Mutating a minibinder against a Streptomyces GerMN domain-containing protein

The starting design is a 69-residue minibinder that lays two helices across a surface made mostly of loops on its target, a GerMN domain-containing protein from Streptomyces.

Target sequence: MLGAALVACGVQPTGVIDAGEPASGLTRGMRLYYASDTGLRAVPVLDRESGSLDAVMKLLAQGPTAAERREGLTTLLHAPSGYAVTGDGPRVTVELEGPYWAEARDQVTGQLVCTLASFQSVSEAEVRADDVEVTISPGEGPDLGPLRCAEYLDG

Starting binder: NKIYDSGIAYFRGMVEENPDGLKGELRPYLKYMERFFKEKLKKAKDKDEKKSLKSYIKSAKKLLKKLDQ

In silico complex, binder last:
């Protein structure tokens, strides 16, 4: 069943860890990617729960902190219909129960691809973020991918 | 359709909450949604399914129109 557990300390400033629960040790160095009117923005995970691919997907769907929202960040990810995410080294698959409402080039796809790539690079030995390939397999419509985070970053 | 209803409701909320702030980010999703339902309508054979898909297309178009106001 769905967990609603986020850090009990509420909204926290970017780059500062409060007395709440710290981020998982291995994944503390990962970045979350959110949408903005100027493109994808990366933020540190800080004390948010990030110990698994599933936890990271929940963070993306829940959106940025209040401080991050004040900086213009938001989430475009819609995942309330159910999903499964699995990783195998440099390969990540996101299975959706329903359709995926975006194209490969859209910011929401970049949120997924770059965030999941970041997680794999810190959680899997010898996996670089640049080498992570994300595939999105919706319940309806075509698969997207393989996709790499570099496709969504400023070139 | 519960999944389709959820998608429409989510984007409706975003359009209504931040119509100007996320205009460029939301338009592609609403356009995709409109296309998705239109393609499903072309292949639909059931009368109730066709009626439902036409309603979803109308909803997506309405949100796009509101976003462009």
């Amino acid at each position: 069943m769905l967990g609603a557990a986020l850090v009990a300390c509420g909204v926290q400033p970017t780059g500062v860890i409060d007395a709440g629960e710290p981020a998982s040790g291995l994944t503390r160095g990962m970045r979350l990617y959110y949408a903005s009117d100027t493109g994808l923005r990366a933020v540190p995970v800080l004390d948010r729960e990030s110990g698994s691919l599933d936890a990271v997907m929940k963070l993306l769907a829940q959106g940025p902190t209040a401080a991050e929202r004040r900086e213009g960040l938001t989430t475009l990810l819609h995942a309330p219909s159910g999903y499964a995410v699995t990783g195998d080294g440099p390969r990540v698959t996101v299975e959706l129960e329903g359709p995926y409402w975006a194209e490969a080039r859209d910011q929401v796809t970049g949120q997924l691809v770059c965030t999941l790539a970041s997680f794999q690079s810190v959680s899997e030995a010898e996996v670089r973020a640049d080498d992570v390939e994300v595939t999105i397999s919706p319940g309806e419509g075509p698969d997207l991918g393989p996709l790499r985070c570099a496709e969504y970053l400023d070139g | 359709n519960k999944i389709y209803d959820s998608g429409i409701a989510y984007f409706r909320g975003m359009v209504e909450e931040n119509p100007d702030g996320l205009k460029g980010e939301l338009r592609p999703y609403l356009k995709y949604m409109e296309r998705f339902f239109k393609e499903k309508l072309k292949k639909a054979k059931d009368k109730d399914e066709k009626k439902s898909l036409k309603s979803y297309i109308k909803s997506a178009k309405k949100l796009l129109k509101k976003l462009d106001q």

The binder's first helix runs past target His78 and Glu97 to Pro99, while its second stretches from target Thr74 to Glu140. Side chains from both meet at target Trp101. All structures and binding effects here are computed predictions, with no experimental measurements behind them. Each mutant is made from, and compared with, the incumbent, the best binder so far.

1. Problem: Does binding rise after F11Y?

Solution: No, it is predicted to stay flat. Either ring at this first-helix position rests against target Trp101, and the added hydroxyl finds no partner on the target. The binder keeps Phe11.

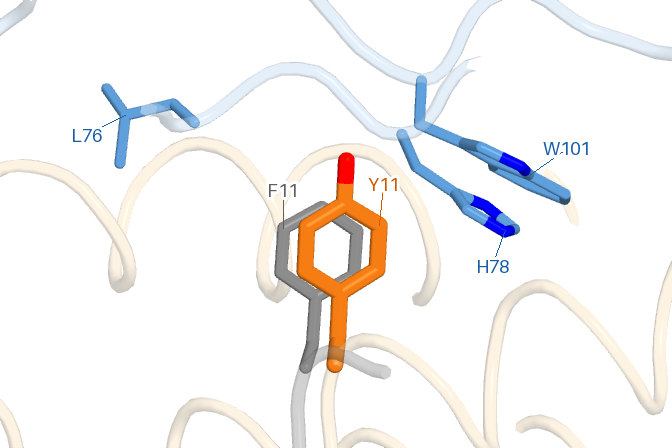
F11Y near target Leu76, His78 and Trp101, with the old side chain gray, the new one orange and target residues blue. In every panel, a dashed line is a polar contact in that particular model; a bond that most other predictions lack is treated as absent in the text.

2. Problem: If we swap in Y4F and F11L, does the binder hold the target any differently?

Solution: Yes, it is predicted to lose hold, so both are dropped. Binder Tyr4, in the first helix, lies against target Pro99, Trp101 and Glu140 and hydrogen-bonds to the last. Phenylalanine lacks the hydroxyl for that bond, and Leu11 removes a binder ring beside target Trp101. Either could matter, but the mutant cannot be placed reliably.

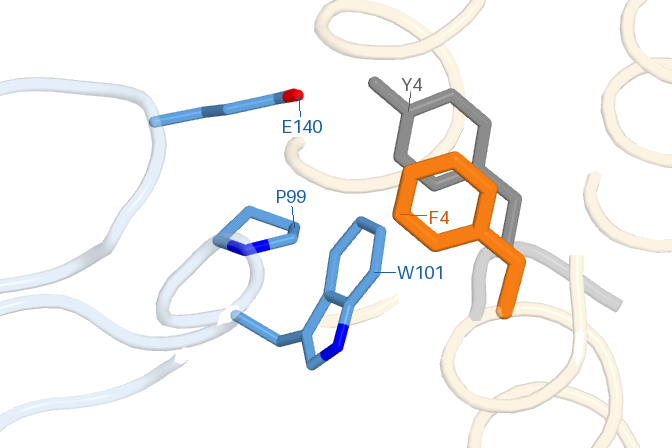
Y4F beside target Pro99, Trp101 and Glu140.

3. Problem: If the incumbent acquires Y32F, which way does binding move?

Solution: Probably nowhere, by prediction, and Tyr32 stays. From the binder's second helix, both rings cover target Trp101, Ala102 and Glu103, which suggests the hydroxyl adds little.

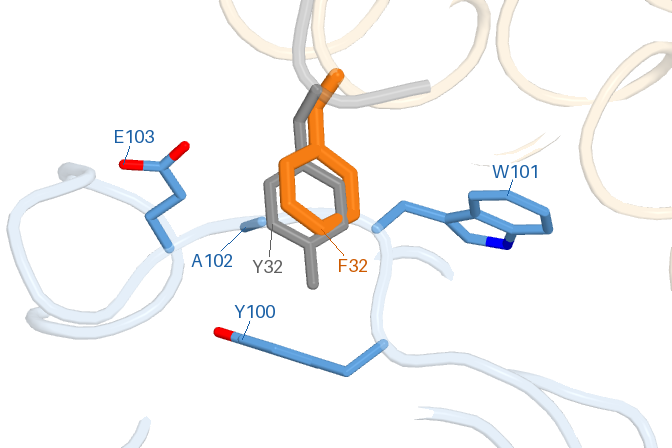
Y32F beside target Tyr100, Trp101, Ala102 and Glu103.

4. Problem: Does E25S with Y32F improve, impair or maintain binding?

Solution: It likely maintains predicted binding, and neither is kept. On the binder's second helix, Ser25 touches target Leu76 as glutamate does, adding hydrogen bonds to target Gln107 and the Ser36 backbone. Binder Phe32 preserves the tyrosine's contacts. Elsewhere, binder Tyr29 trades target Ala102 and Asp106 for Trp101, which binder Phe11 leaves, so gains and losses may cancel.

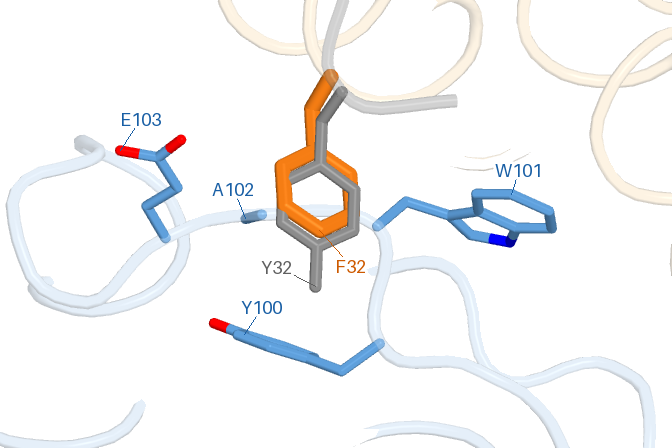
The Y32F mutation of this pair, with target Tyr100 through Glu103.

5. Problem: Should F37L go into the affinity-maturation round?

Solution: It is optional, since computed binding seems unaffected. Binder Phe37, in the second helix, leans on target Trp101, whereas leucine hardly reaches it, so this contact appears dispensable. The incumbent stands.

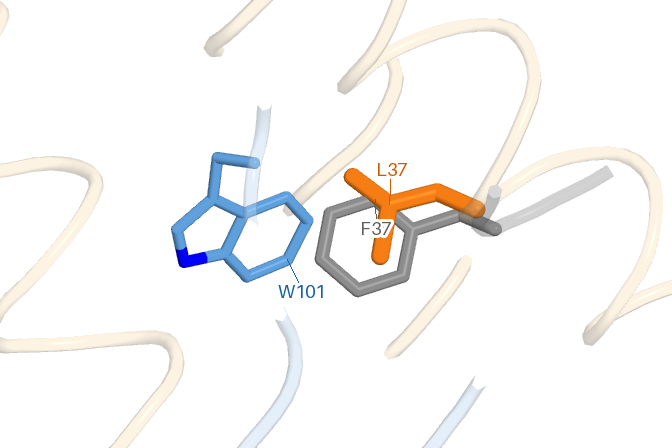
F37L next to target Trp101.

6. Problem: Would one expect the mutant with F36D and K40T to bind less well than the incumbent?

Solution: Yes, far weaker binding is expected, and the pair is discarded. In the binder's second helix, Phe36 covers target Pro99, Trp101 and Glu140, and Lys40 forms a salt bridge with that glutamate. The mutant's placement is uncertain, but it plausibly suffers from losing a ring and a positive charge while bringing one acid near another.

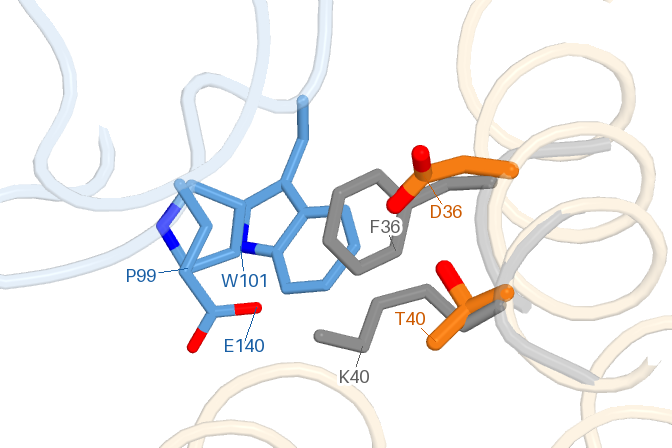
F36D and K40T laid onto the incumbent's pose, with target Pro99, Trp101 and Glu140.

7. Problem: Does binding rise after I3Y?

Solution: Yes, predicted binding rises sharply, making this the incumbent. Binder Ile3, early in the first helix, touches target Glu97 and Gly98. Tyrosine keeps both, reaches target Pro99 and hydrogen-bonds to Glu97. A longer side chain with a polar tip seems to suit this acidic loop.

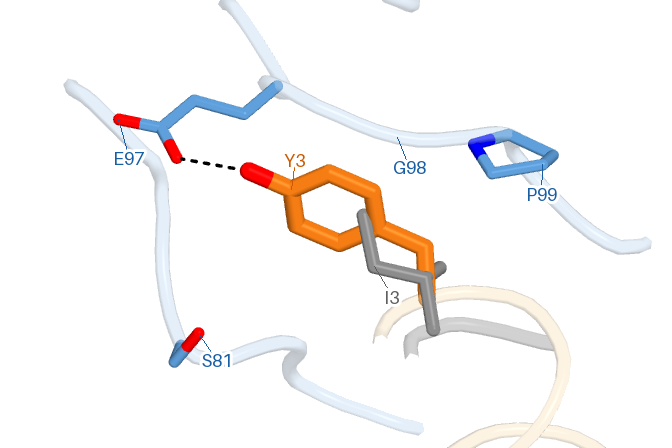
I3Y among target Ser81, Glu97, Gly98 and Pro99.

8. Problem: If we swap in G7I, does the binder's hold change?

Solution: Yes, its modelled hold is much weaker, so Gly7 stays. This first-helix glycine only grazes target His78 and Trp101, while isoleucine presses on both. Binder Tyr3 exchanges its bond to target Glu97 for one to the Pro99 backbone, and binder Tyr4 loses packing against target Trp101 and Glu140. The added bulk may push the helix out of position.

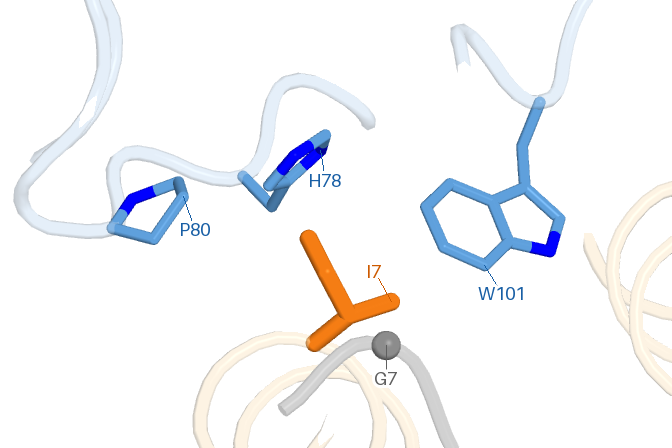
G7I near target His78, Pro80 and Trp101.

9. Problem: Supposing the incumbent acquires G7A and F36M, where does binding go?

Solution: Steeply downward, the prediction says, and neither is retained. Binder Ala7 now meets target Trp101, while binder Met36 keeps target Pro99 and Trp101 but loses Glu140. Crowding at one site, loss of the ring at the other, or both could be responsible.

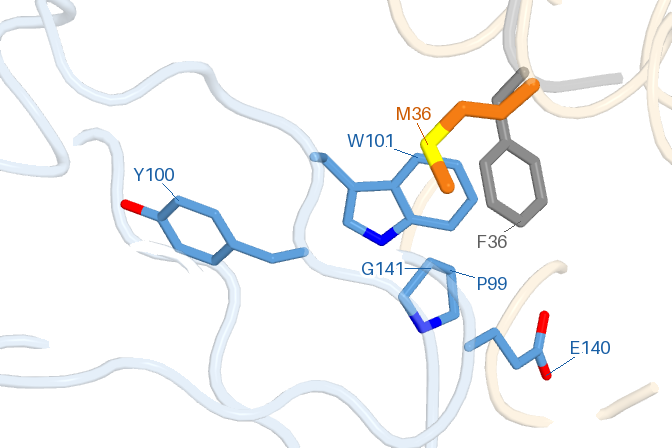
F36M with target Pro99, Tyr100, Trp101, Glu140 and Gly141.

10. Problem: Is M33A likely to improve, impair or maintain binding?

Solution: It is predicted to impair it greatly, so the binder keeps Met33. Both residues touch target Trp101 from the second helix, so the contacts alone do not explain the drop. Methionine may fill space that alanine leaves empty.

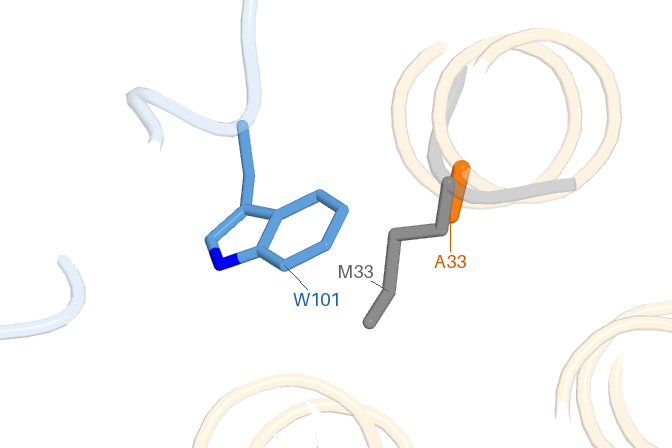
M33A next to target Trp101.

11. Problem: Should S6E and Y29Q go into affinity maturation?

Solution: Yes, together they strongly boost predicted binding and give a new incumbent. Binder Ser6 hydrogen-bonds to target His78, whereas the longer Glu6 lies along target His78 and Pro80 and bonds to the side chain and backbone of Ser81. On the binder's second helix, Gln29 gives up tyrosine's packing against target Leu76, Ala102 and Asp106, still touches Val108, and moves its backbone bond from Val108 to Leu76. Flexible polar groups may suit these loops, though neither mutation can be credited alone.

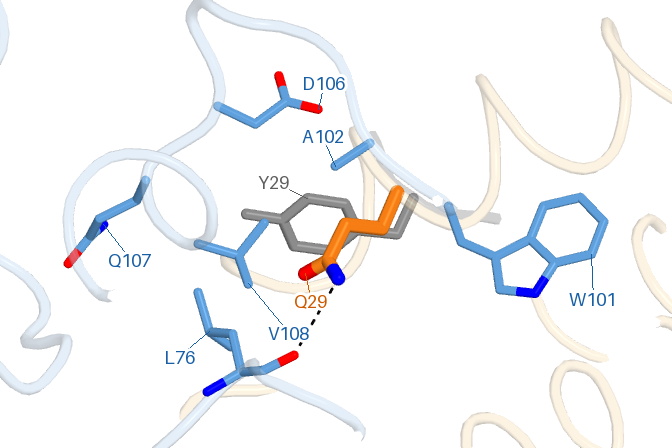
Y29Q among target Leu76, Trp101, Ala102, Asp106, Gln107 and Val108.

12. Problem: Would one anticipate weaker binding from the Y10R mutant?

Solution: No, comparable binding is predicted, and the incumbent stands. Both residues lie against target His78 from the first helix. Arginine bonds to the target backbone at Ala79 in place of Leu76, and binder Gln29 also loses its bond to Leu76, apparently at little net cost.

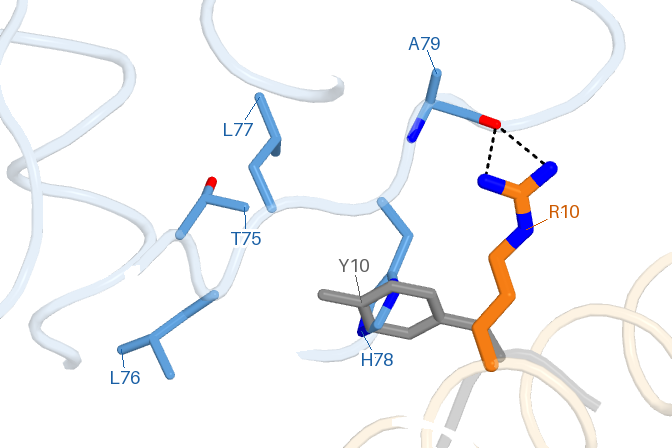
Y10R alongside target Thr75 through Ala79.

13. Problem: Does binding rise when Y32F is made in the present incumbent?

Solution: No, computed binding again stays flat. The ring still covers target Trp101, Ala102 and Glu103, so the hydroxyl seems unneeded in this background too. The binder retains Tyr32.

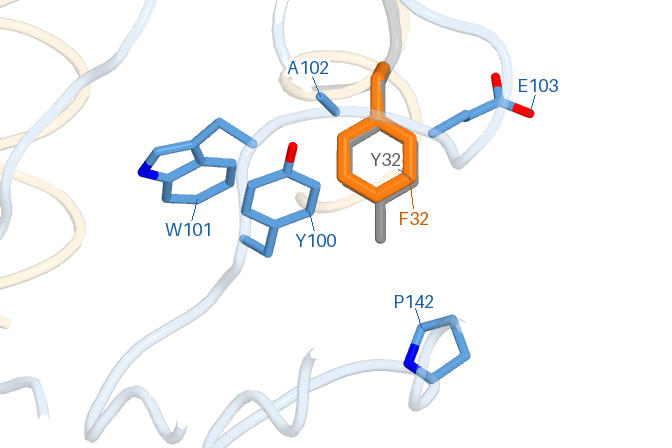
Y32F with target Tyr100 through Glu103, and Pro142.

14. Problem: With Y4V and M33V swapped in, does the binder hold on differently?

Solution: Yes, it is predicted to lose much of its hold, and both are rejected. Each valine touches target Trp101, but binder Val4 loses target Pro99 and Glu140, hydrogen bond included. Binder Tyr3 also shifts, losing its bond to target Glu97. Short, branched side chains may lack the reach and favor helices less, though their separate effects are unknown.

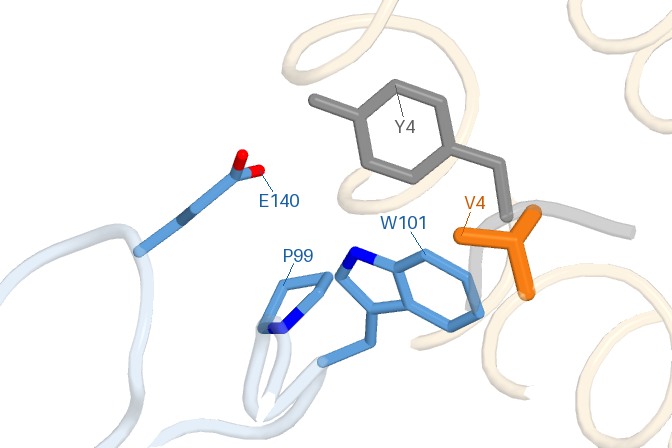
Y4V beside target Pro99, Trp101 and Glu140.

15. Problem: If the incumbent takes on F11W and F36Y, which way does binding move?

Solution: Far downward, by prediction, so neither carries forward. The contacts offer little explanation: binder Trp11 still meets target Trp101, and binder Tyr36 keeps phenylalanine's partners while adding a hydrogen bond to target Glu140. Binder Gln29 does lose its bond to target Leu76, and the larger rings may strain the fit.

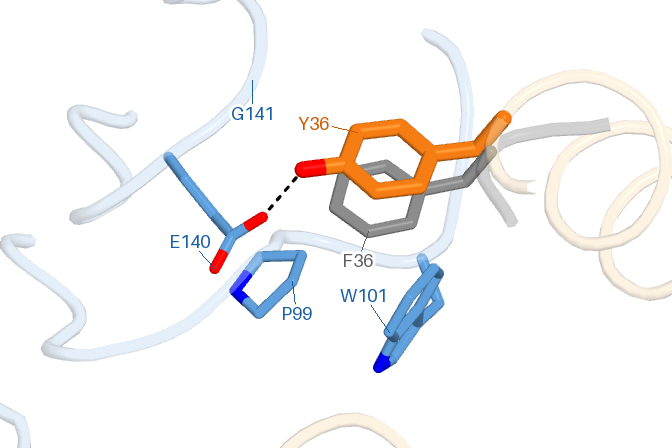
F36Y near target Pro99, Trp101, Glu140 and Gly141.

16. Problem: Does Y10W with N18I improve, impair or maintain binding?

Solution: It improves predicted binding, and the mutant becomes the incumbent. Binder Trp10 gives up tyrosine's backbone bond but spreads over target Leu76, Leu77 and His78. In the binder's loop, Asn18 has no steady target contact, while Ile18 just brushes target Leu76. Binder Glu25 moves from that leucine to target Gln107. Broader nonpolar cover may explain the gain, which belongs to the pair.

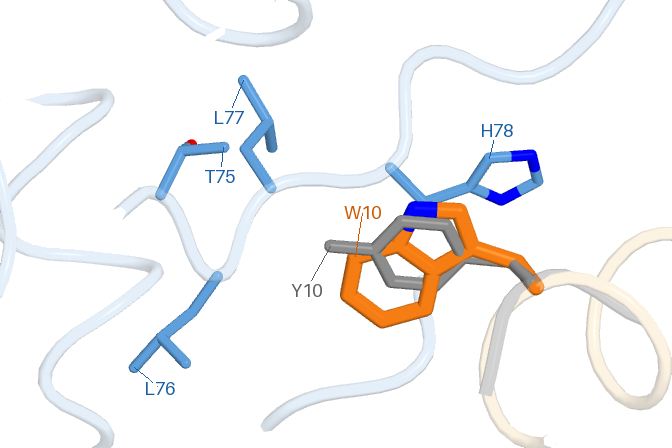
Y10W alongside target Thr75, Leu76, Leu77 and His78.

17. Problem: Does W10F belong in the affinity-maturation round?

Solution: It is optional, as modelled binding seems unaffected, and the binder keeps Trp10. Phenylalanine also covers target Leu76, Leu77 and His78, and binder Met14 now reaches Leu76, perhaps making up for the smaller ring.

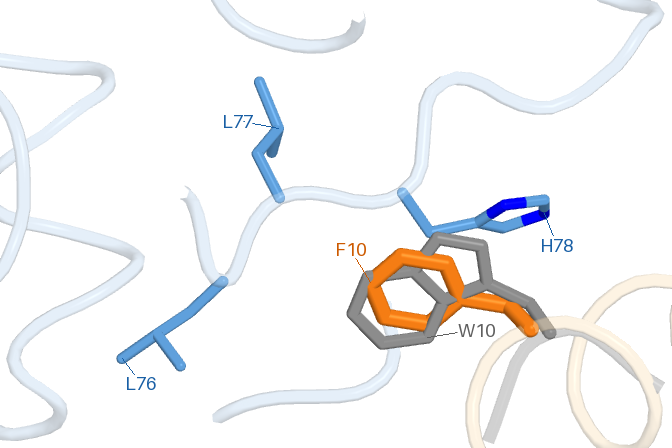
W10F beside target Leu76, Leu77 and His78.

18. Problem: Would one expect the G21Y mutant to bind less well?

Solution: No, similar binding is expected, and Gly21 remains. Early in the binder's second helix, glycine scarcely meets target Asp37, whereas tyrosine rests against it. A ring laid on a charged loop residue may gain little.

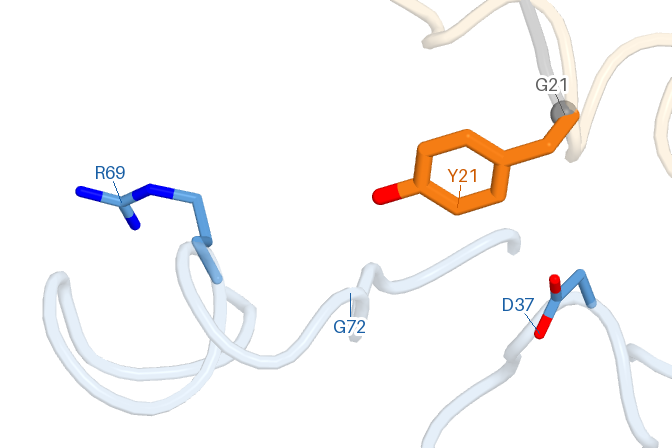
G21Y near target Asp37, Arg69 and Gly72.

The best design overall carries I3Y, S6E, Y10W, N18I and Y29Q. Its interface is modelled with confidence, and it is predicted to bind far better than the start.

Final binder: NKYYDEGIAWFRGMVEEIPDGLKGELRPQLKYMERFFKEKLKKAKDKDEKKSLKSYIKSAKKLLKKLDQ

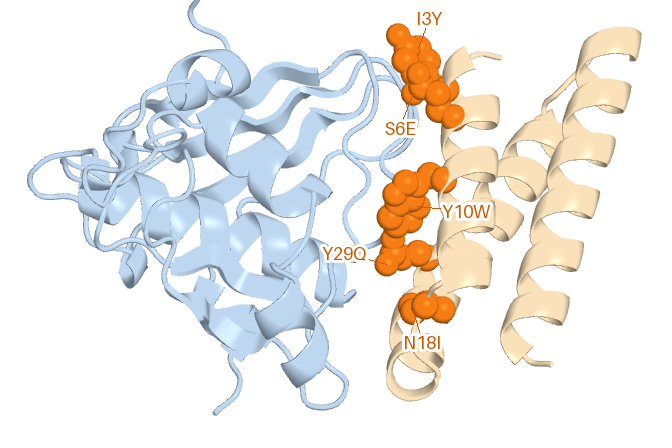
The final complex, with the target pale blue, the binder pale orange and side chains that differ from the start as orange spheres.

The predictions favor a binder that surrounds target Trp101 with Tyr4, Phe11, Met33, Phe36 and either tyrosine or phenylalanine at position 32. Binder position 11 also accepts tyrosine, and 37 accepts leucine. Around this core, they favor polar partners for the target's acids: binder Tyr3 for Glu97, Arg35 for Glu103, and Tyr4 and Lys40 for Glu140, although neither salt bridge is tested alone. Along target Leu76 to Ser81, they favor binder Glu6 together with Gln29, and tryptophan or phenylalanine at position 10 together with Ile18.

They argue against bulk at binder Gly7 and against shortening Met33. On the evidence of double mutants only, they also disfavor replacing binder Tyr4 or Phe36. Extra contact is not enough in itself, since it accompanies a large predicted loss at binder position 7 and no gain at 21.